# A nanobody at the surface of an AsnC-type protein

An isoleucine on a strand of the target, an HTH AsnC-type domain-containing protein from the TACK group of archaea, offers a hydrophobic foothold right beside a charged aspartate. Loops and part of a helix complete the site, which a nanobody addresses here through a series of single mutations. The structures and all effects on binding are computed, so they are plausible estimates rather than measurements.

Target sequence: MYRDKTDEKILEFLQKDSRESFVEIGKKLKLSESAIRRRVKNMVDNGTIEKFTVQVGEANSTSAIVLVSVDSSIDTSKVSTKLTKLNAVKTVYEITGQYDICVIVRAPNITEINKCIDDLRKIPGVIDTNTVIILKTIT

Starting nanobody: EVQLVESGGGLVQAGGSLRLSCAASGSISDILAMGWYRQAPGKQRVVVASISIFGNPIYSNSVKGRFTISRDNAKNTVYLQMNSLKPEDTAVYYCWLRGPGRLDYWGQGTQVTVSS

The two are predicted to dock like this:
């Protein structure tokens, strides 16, 4: 997929702060606001920008990494797909190594994390889980 | 060392039933899953059914509704109740056990023959 250097720079600014105005981005790149707006619209239309969202700070939330082993007789992606449908599951990675899947879970408290793990264990094909509570996130 | 001992195979007429059992013994601290695979002559060994430590069974489509897998955790034993048997169920049935670290253990196999 081709991506020109101007579009790459626009994406860098928006990934750092997506509320930065197109006027200010234009000043930094020596382009008009309308040129920036047109480029961003094109990137949305062609799927280069998938969506604009917000990251919500959840004080008093608990996060966990859940490592999952899957029965070798079943397609790992079938388990991964079902995992994405659980409420507390934020991200599902299919990984190499000792485990097959890494799941990022976030919930209001440990009790809700445990409920999510119980539900996860009910999925056909899940044969082992290892839960690691995230104590602190540093960005 | 882990040993898997199968029993319950044999010859049965179509429409009949058999119950396979497999007992695990030896130095296993955790059993993550147990189950059954089968291998018909000239074919690959394929899954029949498995059941995880969490009690959730998986069945192949060809046996769903006819076979029931269960386990007795106190005895480290897995059972396969095979009902409504068909000639295409004829195969060597292998007990399978998944331990920690992705270690697989296999039984010696037991013959099941379904006559028409």
């Amino acid at each position: 997929m081709y991506r020109d250097k101007t579009d790459e720079k626009i994406l860098e600014f928006l990934q750092k702060d997506s509320r930065e105005s197109f006027v200010e981005i234009g000043k930094k790149l020596k382009l008009s606001e309308s040129a920036i707006r047109r480029r961003v619209k094109n990137m949305v239309d062609n799927g280069t920008i998938e969506k604009f969202t917000v990251q919500v700070g959840e004080a008093n939330s608990t996060s966990a990494i859940v490592l999952v082993s899957v029965d070798s007789s079943i397609d790992t992606s079938k388990v991964s797909t079902k995992l994405t449908k659980l409420n507390a599951v934020k991200t599902v990675y299919e990984i190499t190594g000792q485990y097959d899947i890494c799941v990022i879970v976030r919930a209001p408290n440990i009790t809700e994390i445990n409920k999510c793990i119980d539900d996860l264990r009910k999925i056909p094909g899940v044969i082992d889980t290892n839960t690691v509570i995230i104590l602190k996130t540093i960005t | 060392e882990v040993q898997l001992v199968e029993s319950g195979g044999g010859l049965v007429q179509a429409g009949g039933s058999l119950r396979l059992s497999c007992a695990a013994s030896g130095s296993i601290s955790d059993i993550l899953a147990m189950g059954w695979y089968r291998q018909a002559p000239g074919k690959q060994r394929v899954v029949v059914a498995s059941i995880s430590i969490f009690g959730n069974p998986i069945y192949s489509n060809s046996v769903k509704g006819r076979f029931t897998i269960s386990r007795d955790n106190a005895k480290n034993t897995v059972y396969l109740q095979m009902n409504s048997l068909k000639p295409e169920d004829t195969a060597v049935y292998y007990c399978w056990l998944r331990g920690p670290g992705r270690l697989d253990y296999w039984g010696q196999g037991t013959q099941v023959t379904v006559s028409s």

Numbering runs sequentially along each chain and follows no antibody scheme. The isoleucine is target I127, and in the starting model binder A33, S52, F54 and R98 gather around it. Binder S50 hydrogen-bonds to target D71, and framework residue V47 rests against target S73. Each mutant is compared with the reference, the best design so far, which is initially the starting nanobody.

## 1. R102K

R102K is predicted to bind more tightly and becomes the reference. In CDR3, the arginine forms a salt bridge with target D100, lies against Q98 and hydrogen-bonds to the backbone of G97, Q98 and Y99. Lysine keeps the salt bridge, the Q98 packing and the bond to G97, while giving up the other backbone bonds. Those bonds therefore seem dispensable, although the contacts do not explain the gain.

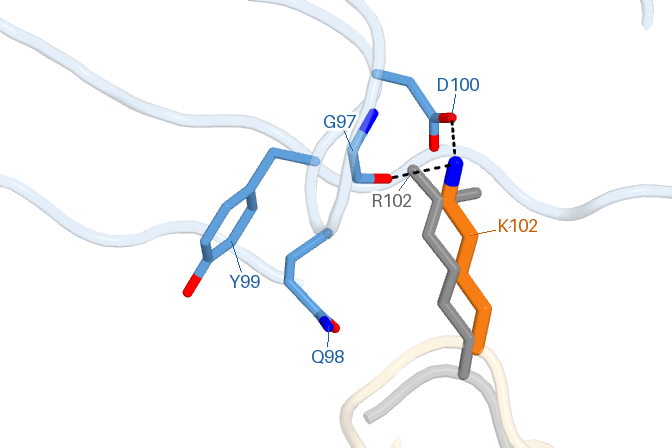
R102K, with the old side chain in gray, the new one in orange and target G97, Q98, Y99 and D100 in blue. Each close-up shows one of several predicted models, with close polar atoms joined by dashes; some don't hold up in repeat predictions, and the text doesn't count them.

## 2. P57I

P57I is predicted to destabilize the complex severely. This CDR2 proline makes no lasting contact with the target, yet the mutant cannot be placed reliably. The effect may be indirect: proline restricts the backbone and could hold its binder neighbours, N56 and I58, in position.

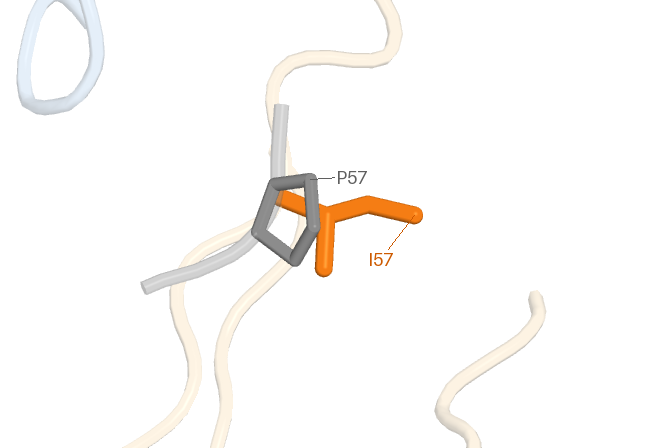
P57I, with no target residue near enough to be drawn.

## 3. G101Y

With G101Y, predicted binding is essentially unchanged, and the reference keeps its glycine. That CDR3 residue only grazes target Q98, whereas tyrosine settles against it. There appears to be room for a ring here, but the added contact brings no evident benefit.

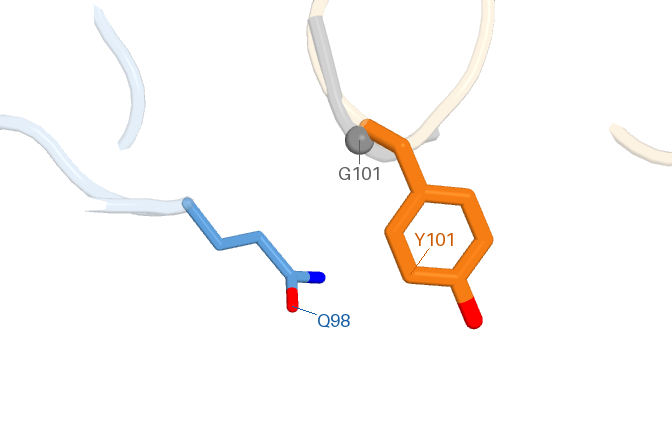
G101Y beside target Q98.

## 4. I53L

The I53L mutant is predicted to bind more weakly and is set aside. Either side chain at this CDR2 position merely brushes target I127, but in the mutant, binder L32 loses the packing against I127 that it has in the reference. Moving the side-chain branch may thus disturb the fit of the adjacent CDR1.

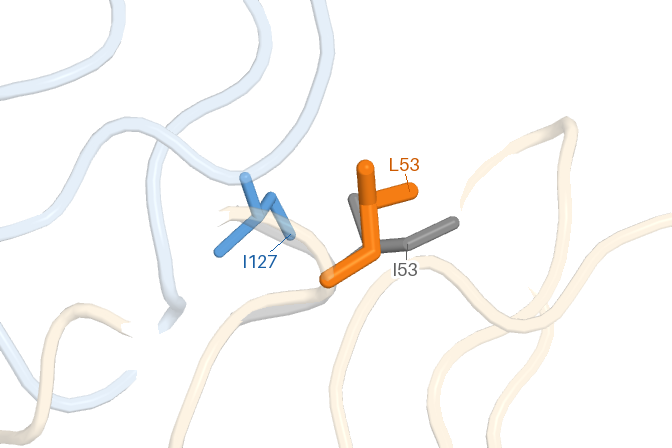
I53L near target I127.

## 5. K102D

Predicted binding is sharply reduced by K102D. Lysine pairs with target D100, bonds to the G97 backbone and lies along Q98, while the aspartate mutant has no dependable binding mode. Aspartate cannot donate that hydrogen bond and would bring a negative charge up to D100, which probably turns attraction into repulsion.

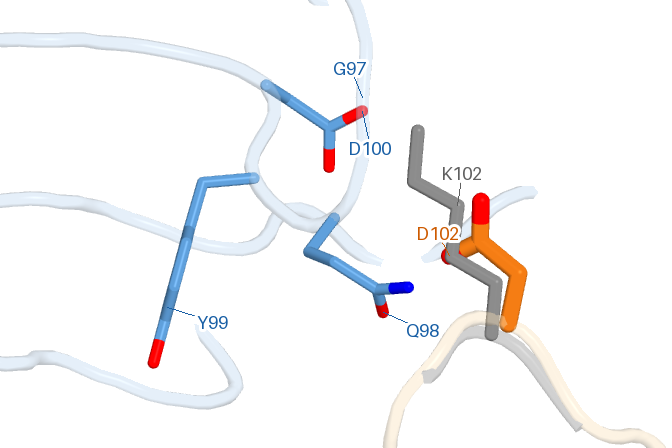
K102D superimposed on the reference pose, with target G97, Q98, Y99 and D100.

## 6. I58R

I58R is predicted to be very harmful. The CDR2 isoleucine nestles among target loop residues D71, I74 and P124, and with arginine the model finds no convincing arrangement. Although D71 might seem a good charge partner, a long, strongly hydrated side chain probably fits this patch poorly.

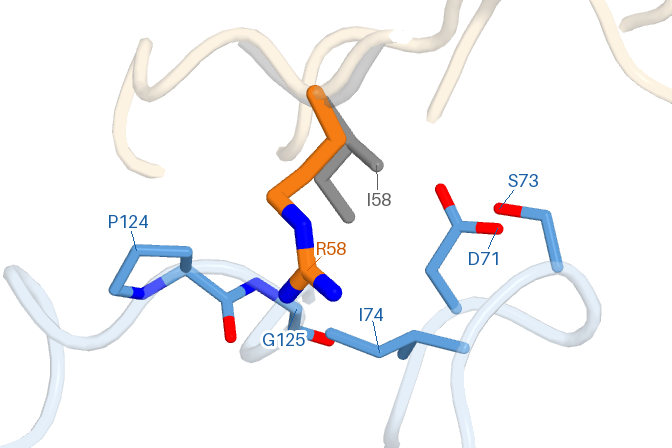
I58R overlaid on the reference pose, with target D71, S73, I74, P124 and G125.

## 7. F54E

F54E is predicted to bind far more weakly. The phenylalanine in CDR2 spans target R121 on the helix and V126, I127 and D128; once it is replaced, the nanobody's placement becomes uncertain. Glutamate removes a broad aromatic surface and puts an acid near D128, and either change could account for the loss.

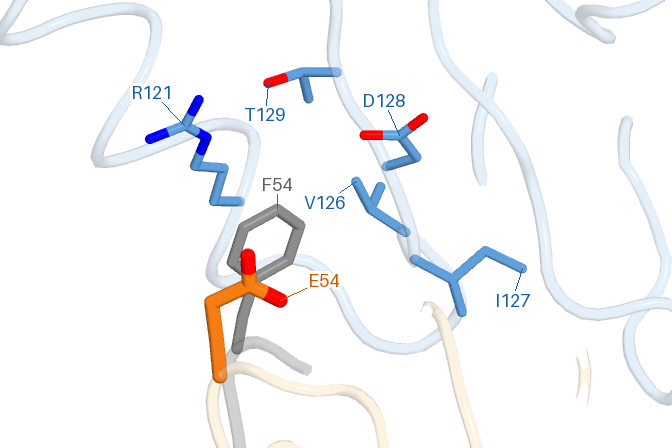
F54E set in the reference pose, among target R121, V126, I127, D128 and T129.

## 8. L32I

L32I greatly reduces predicted binding. Leucine in CDR1 lies against target I127 and D128, whereas its isomer yields no well-defined complex. Size and hydrophobicity hardly change, so shape is the likely cause: isoleucine branches closer to the backbone and may not reach the same surface.

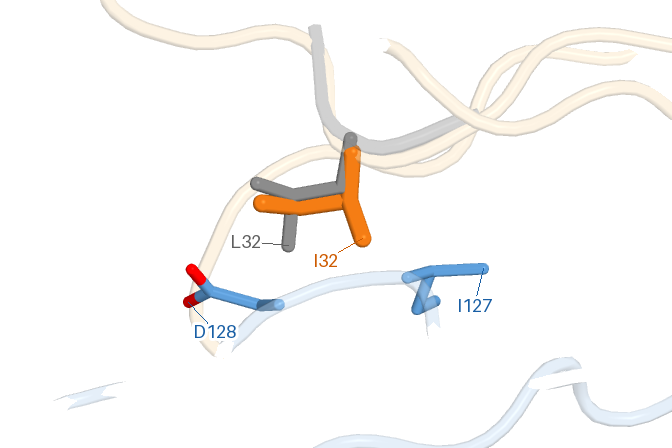
L32I superimposed on the reference pose, next to target I127 and D128.

## 9. L32H

L32H is predicted to destabilize the complex strongly. The leucine's packing on target I127 and D128 gives way to an arrangement too uncertain to interpret. Histidine is flat and polar, and together with L32I it suggests that this position depends on leucine's particular contour.

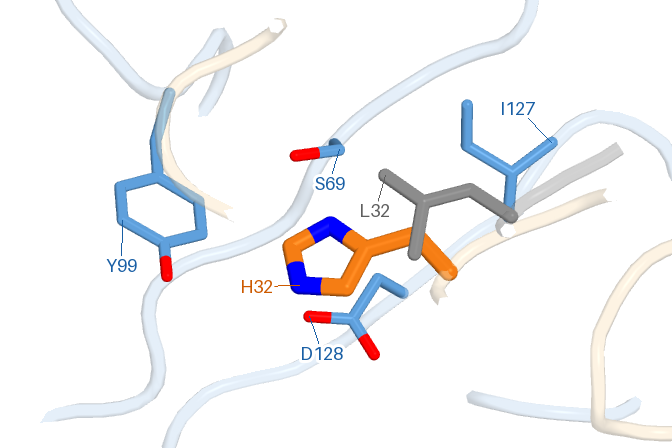
L32H with target S69, Y99, I127 and D128.

## 10. N56D

For N56D, much weaker binding is predicted. The CDR2 asparagine hydrogen-bonds to the backbone of target R121 and leans on K122, but the mutant finds no secure position. An acid might look attractive beside these basic residues. However, aspartate lacks the amide hydrogens that a backbone carbonyl would accept, which may matter more than charge.

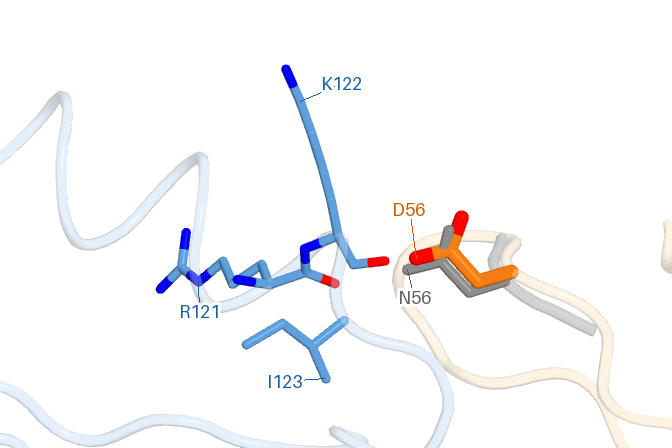
N56D overlaid on the reference pose, with target R121, K122 and I123.

## 11. R98H

The R98H mutation is predicted to be highly harmful. In the reference, this CDR3 arginine hydrogen-bonds to target S72; with histidine, the model cannot settle on a complex. The shorter, mostly neutral side chain may fail to reach the target loop, though the effects of length and charge cannot be separated.

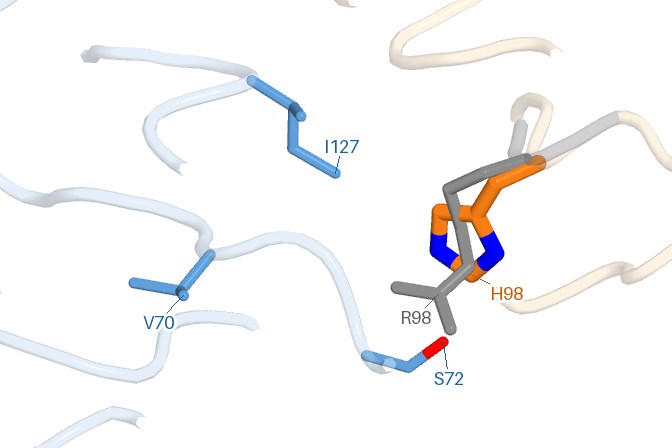
R98H set in the reference pose, with target V70, S72 and I127.

## 12. I58L

I58L is predicted to bind much more weakly. Isoleucine fits against target D71, I74 and P124, and leucine leaves the docking unresolved. Since a conservative replacement fares poorly, as arginine does, hydrophobicity alone seems insufficient. Isoleucine's branching may suit both the patch and the local binder backbone.

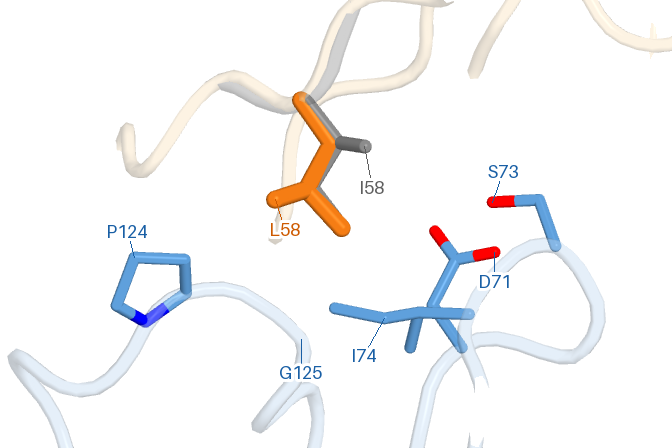
I58L superimposed on the reference pose, among target D71, S73, I74, P124 and G125.

## 13. N56Q

With N56Q, predicted binding falls steeply. No trustworthy geometry replaces the asparagine's bond to the target R121 backbone and its contact with K122. Glutamine retains the amide but carries it one methylene farther out. Read alongside N56D, this suggests a need for both the amide and its exact reach.

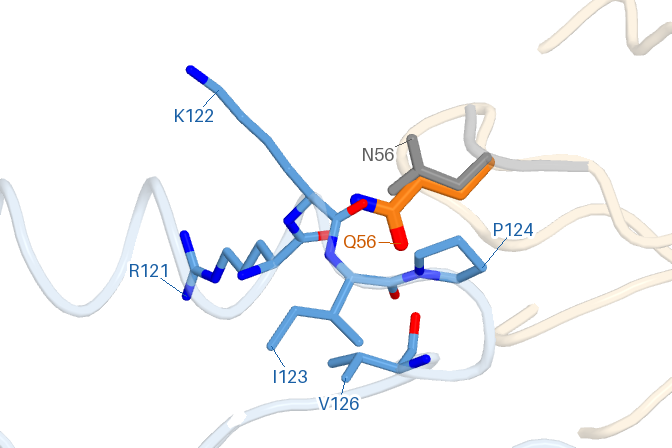
N56Q overlaid on the reference pose, with target R121, K122, I123, P124 and V126.

## 14. I53Q

I53Q is predicted to bind far more tightly, and it joins R102K in the new reference. Where isoleucine only skims target I127, glutamine hydrogen-bonds to the I127 backbone and to D128. The strand offers polar partners that neither isoleucine nor leucine can use, and engaging them is the likely source of the gain. A hydrophobic target residue can thus be recognized through its backbone as well as its side chain.

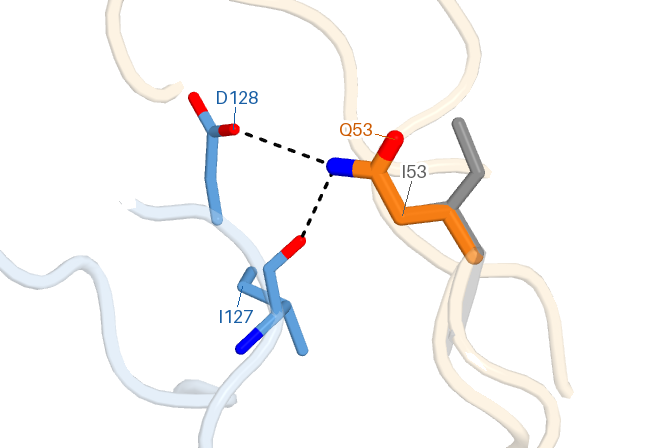
I53Q beside target I127 and D128.

## 15. S52F

S52F is predicted to destabilize the complex greatly. The small CDR2 serine sits directly against target I127, and the phenylalanine mutant has no reliable placement. A ring could in principle pack well on isoleucine, but this central position probably has no room for one.

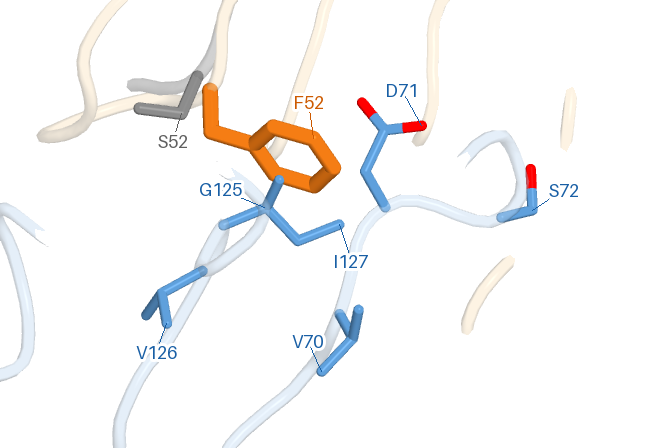
S52F set in the reference pose, with target V70, D71, S72, G125, V126 and I127.

## 16. W96Y

W96Y is predicted to be harmless but no real help, so tryptophan stays. At the base of CDR3, tryptophan makes only glancing contact with target D71 and S72, while tyrosine hydrogen-bonds to S72. The new bond may do little more than repay the cost of taking both partners away from water.

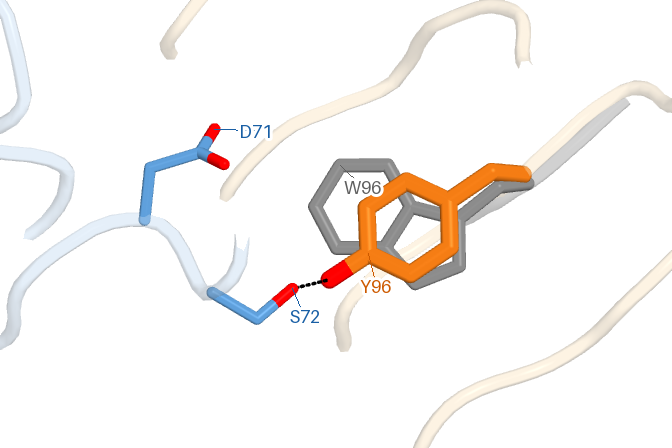
W96Y near target D71 and S72.

## 17. F54Y

F54Y leaves predicted binding about the same and is not carried forward. Tyrosine preserves the ring's contacts with target R121, I127 and D128 and adds a hydrogen bond to the T129 backbone. Set against F54E, this suggests that aromatic packing does the work and the hydroxyl is optional.

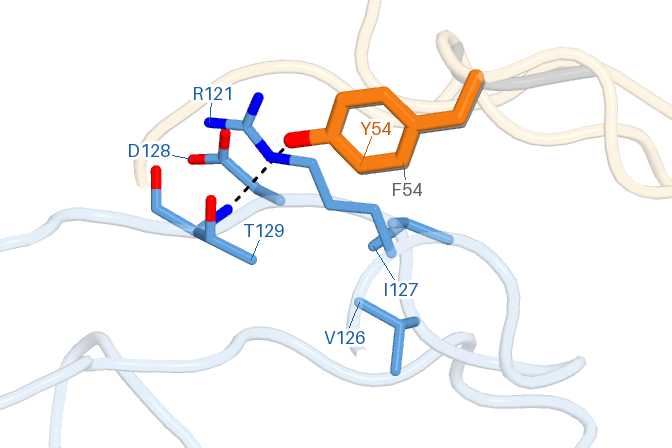
F54Y among target R121, V126, I127, D128 and T129.

## The resulting design

The best design carries I53Q and R102K. It is predicted to bind far more tightly than the starting nanobody, with moderate confidence in the modelled interface.

Final nanobody: EVQLVESGGGLVQAGGSLRLSCAASGSISDILAMGWYRQAPGKQRVVVASISQFGNPIYSNSVKGRFTISRDNAKNTVYLQMNSLKPEDTAVYYCWLRGPGKLDYWGQGTQVTVSS

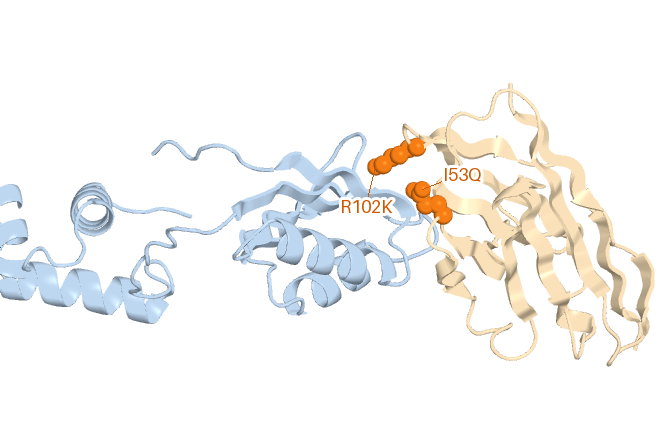
The whole final complex, with the target in pale blue, the binder in pale orange and the mutated side chains Q53 and K102 as orange spheres.

## What this target wants from a binder

The predictions favor a close fit around target I127 and D128, supplied largely by CDR2. On the binder, that means leucine at 32, a small residue such as serine at 52, glutamine at 53 to hydrogen-bond with the strand, and phenylalanine or tyrosine at 54. Around this core they favor asparagine at 56 for the target R121 backbone, proline at 57, and isoleucine at 58 against target D71 and I74. In CDR3 they favor keeping arginine at 98 and a positive charge at 102, preferably lysine, opposite target D100.

The predictions argue against acids at binder positions 54, 56 and 102, a bulky ring at 52, histidine at 32 or 98, and arginine at 58. Even near-identical replacements at 32, 56 and 58 are predicted to be costly, while the extra contacts made by tyrosine at 54, 96 or 101 leave expected binding about where it is.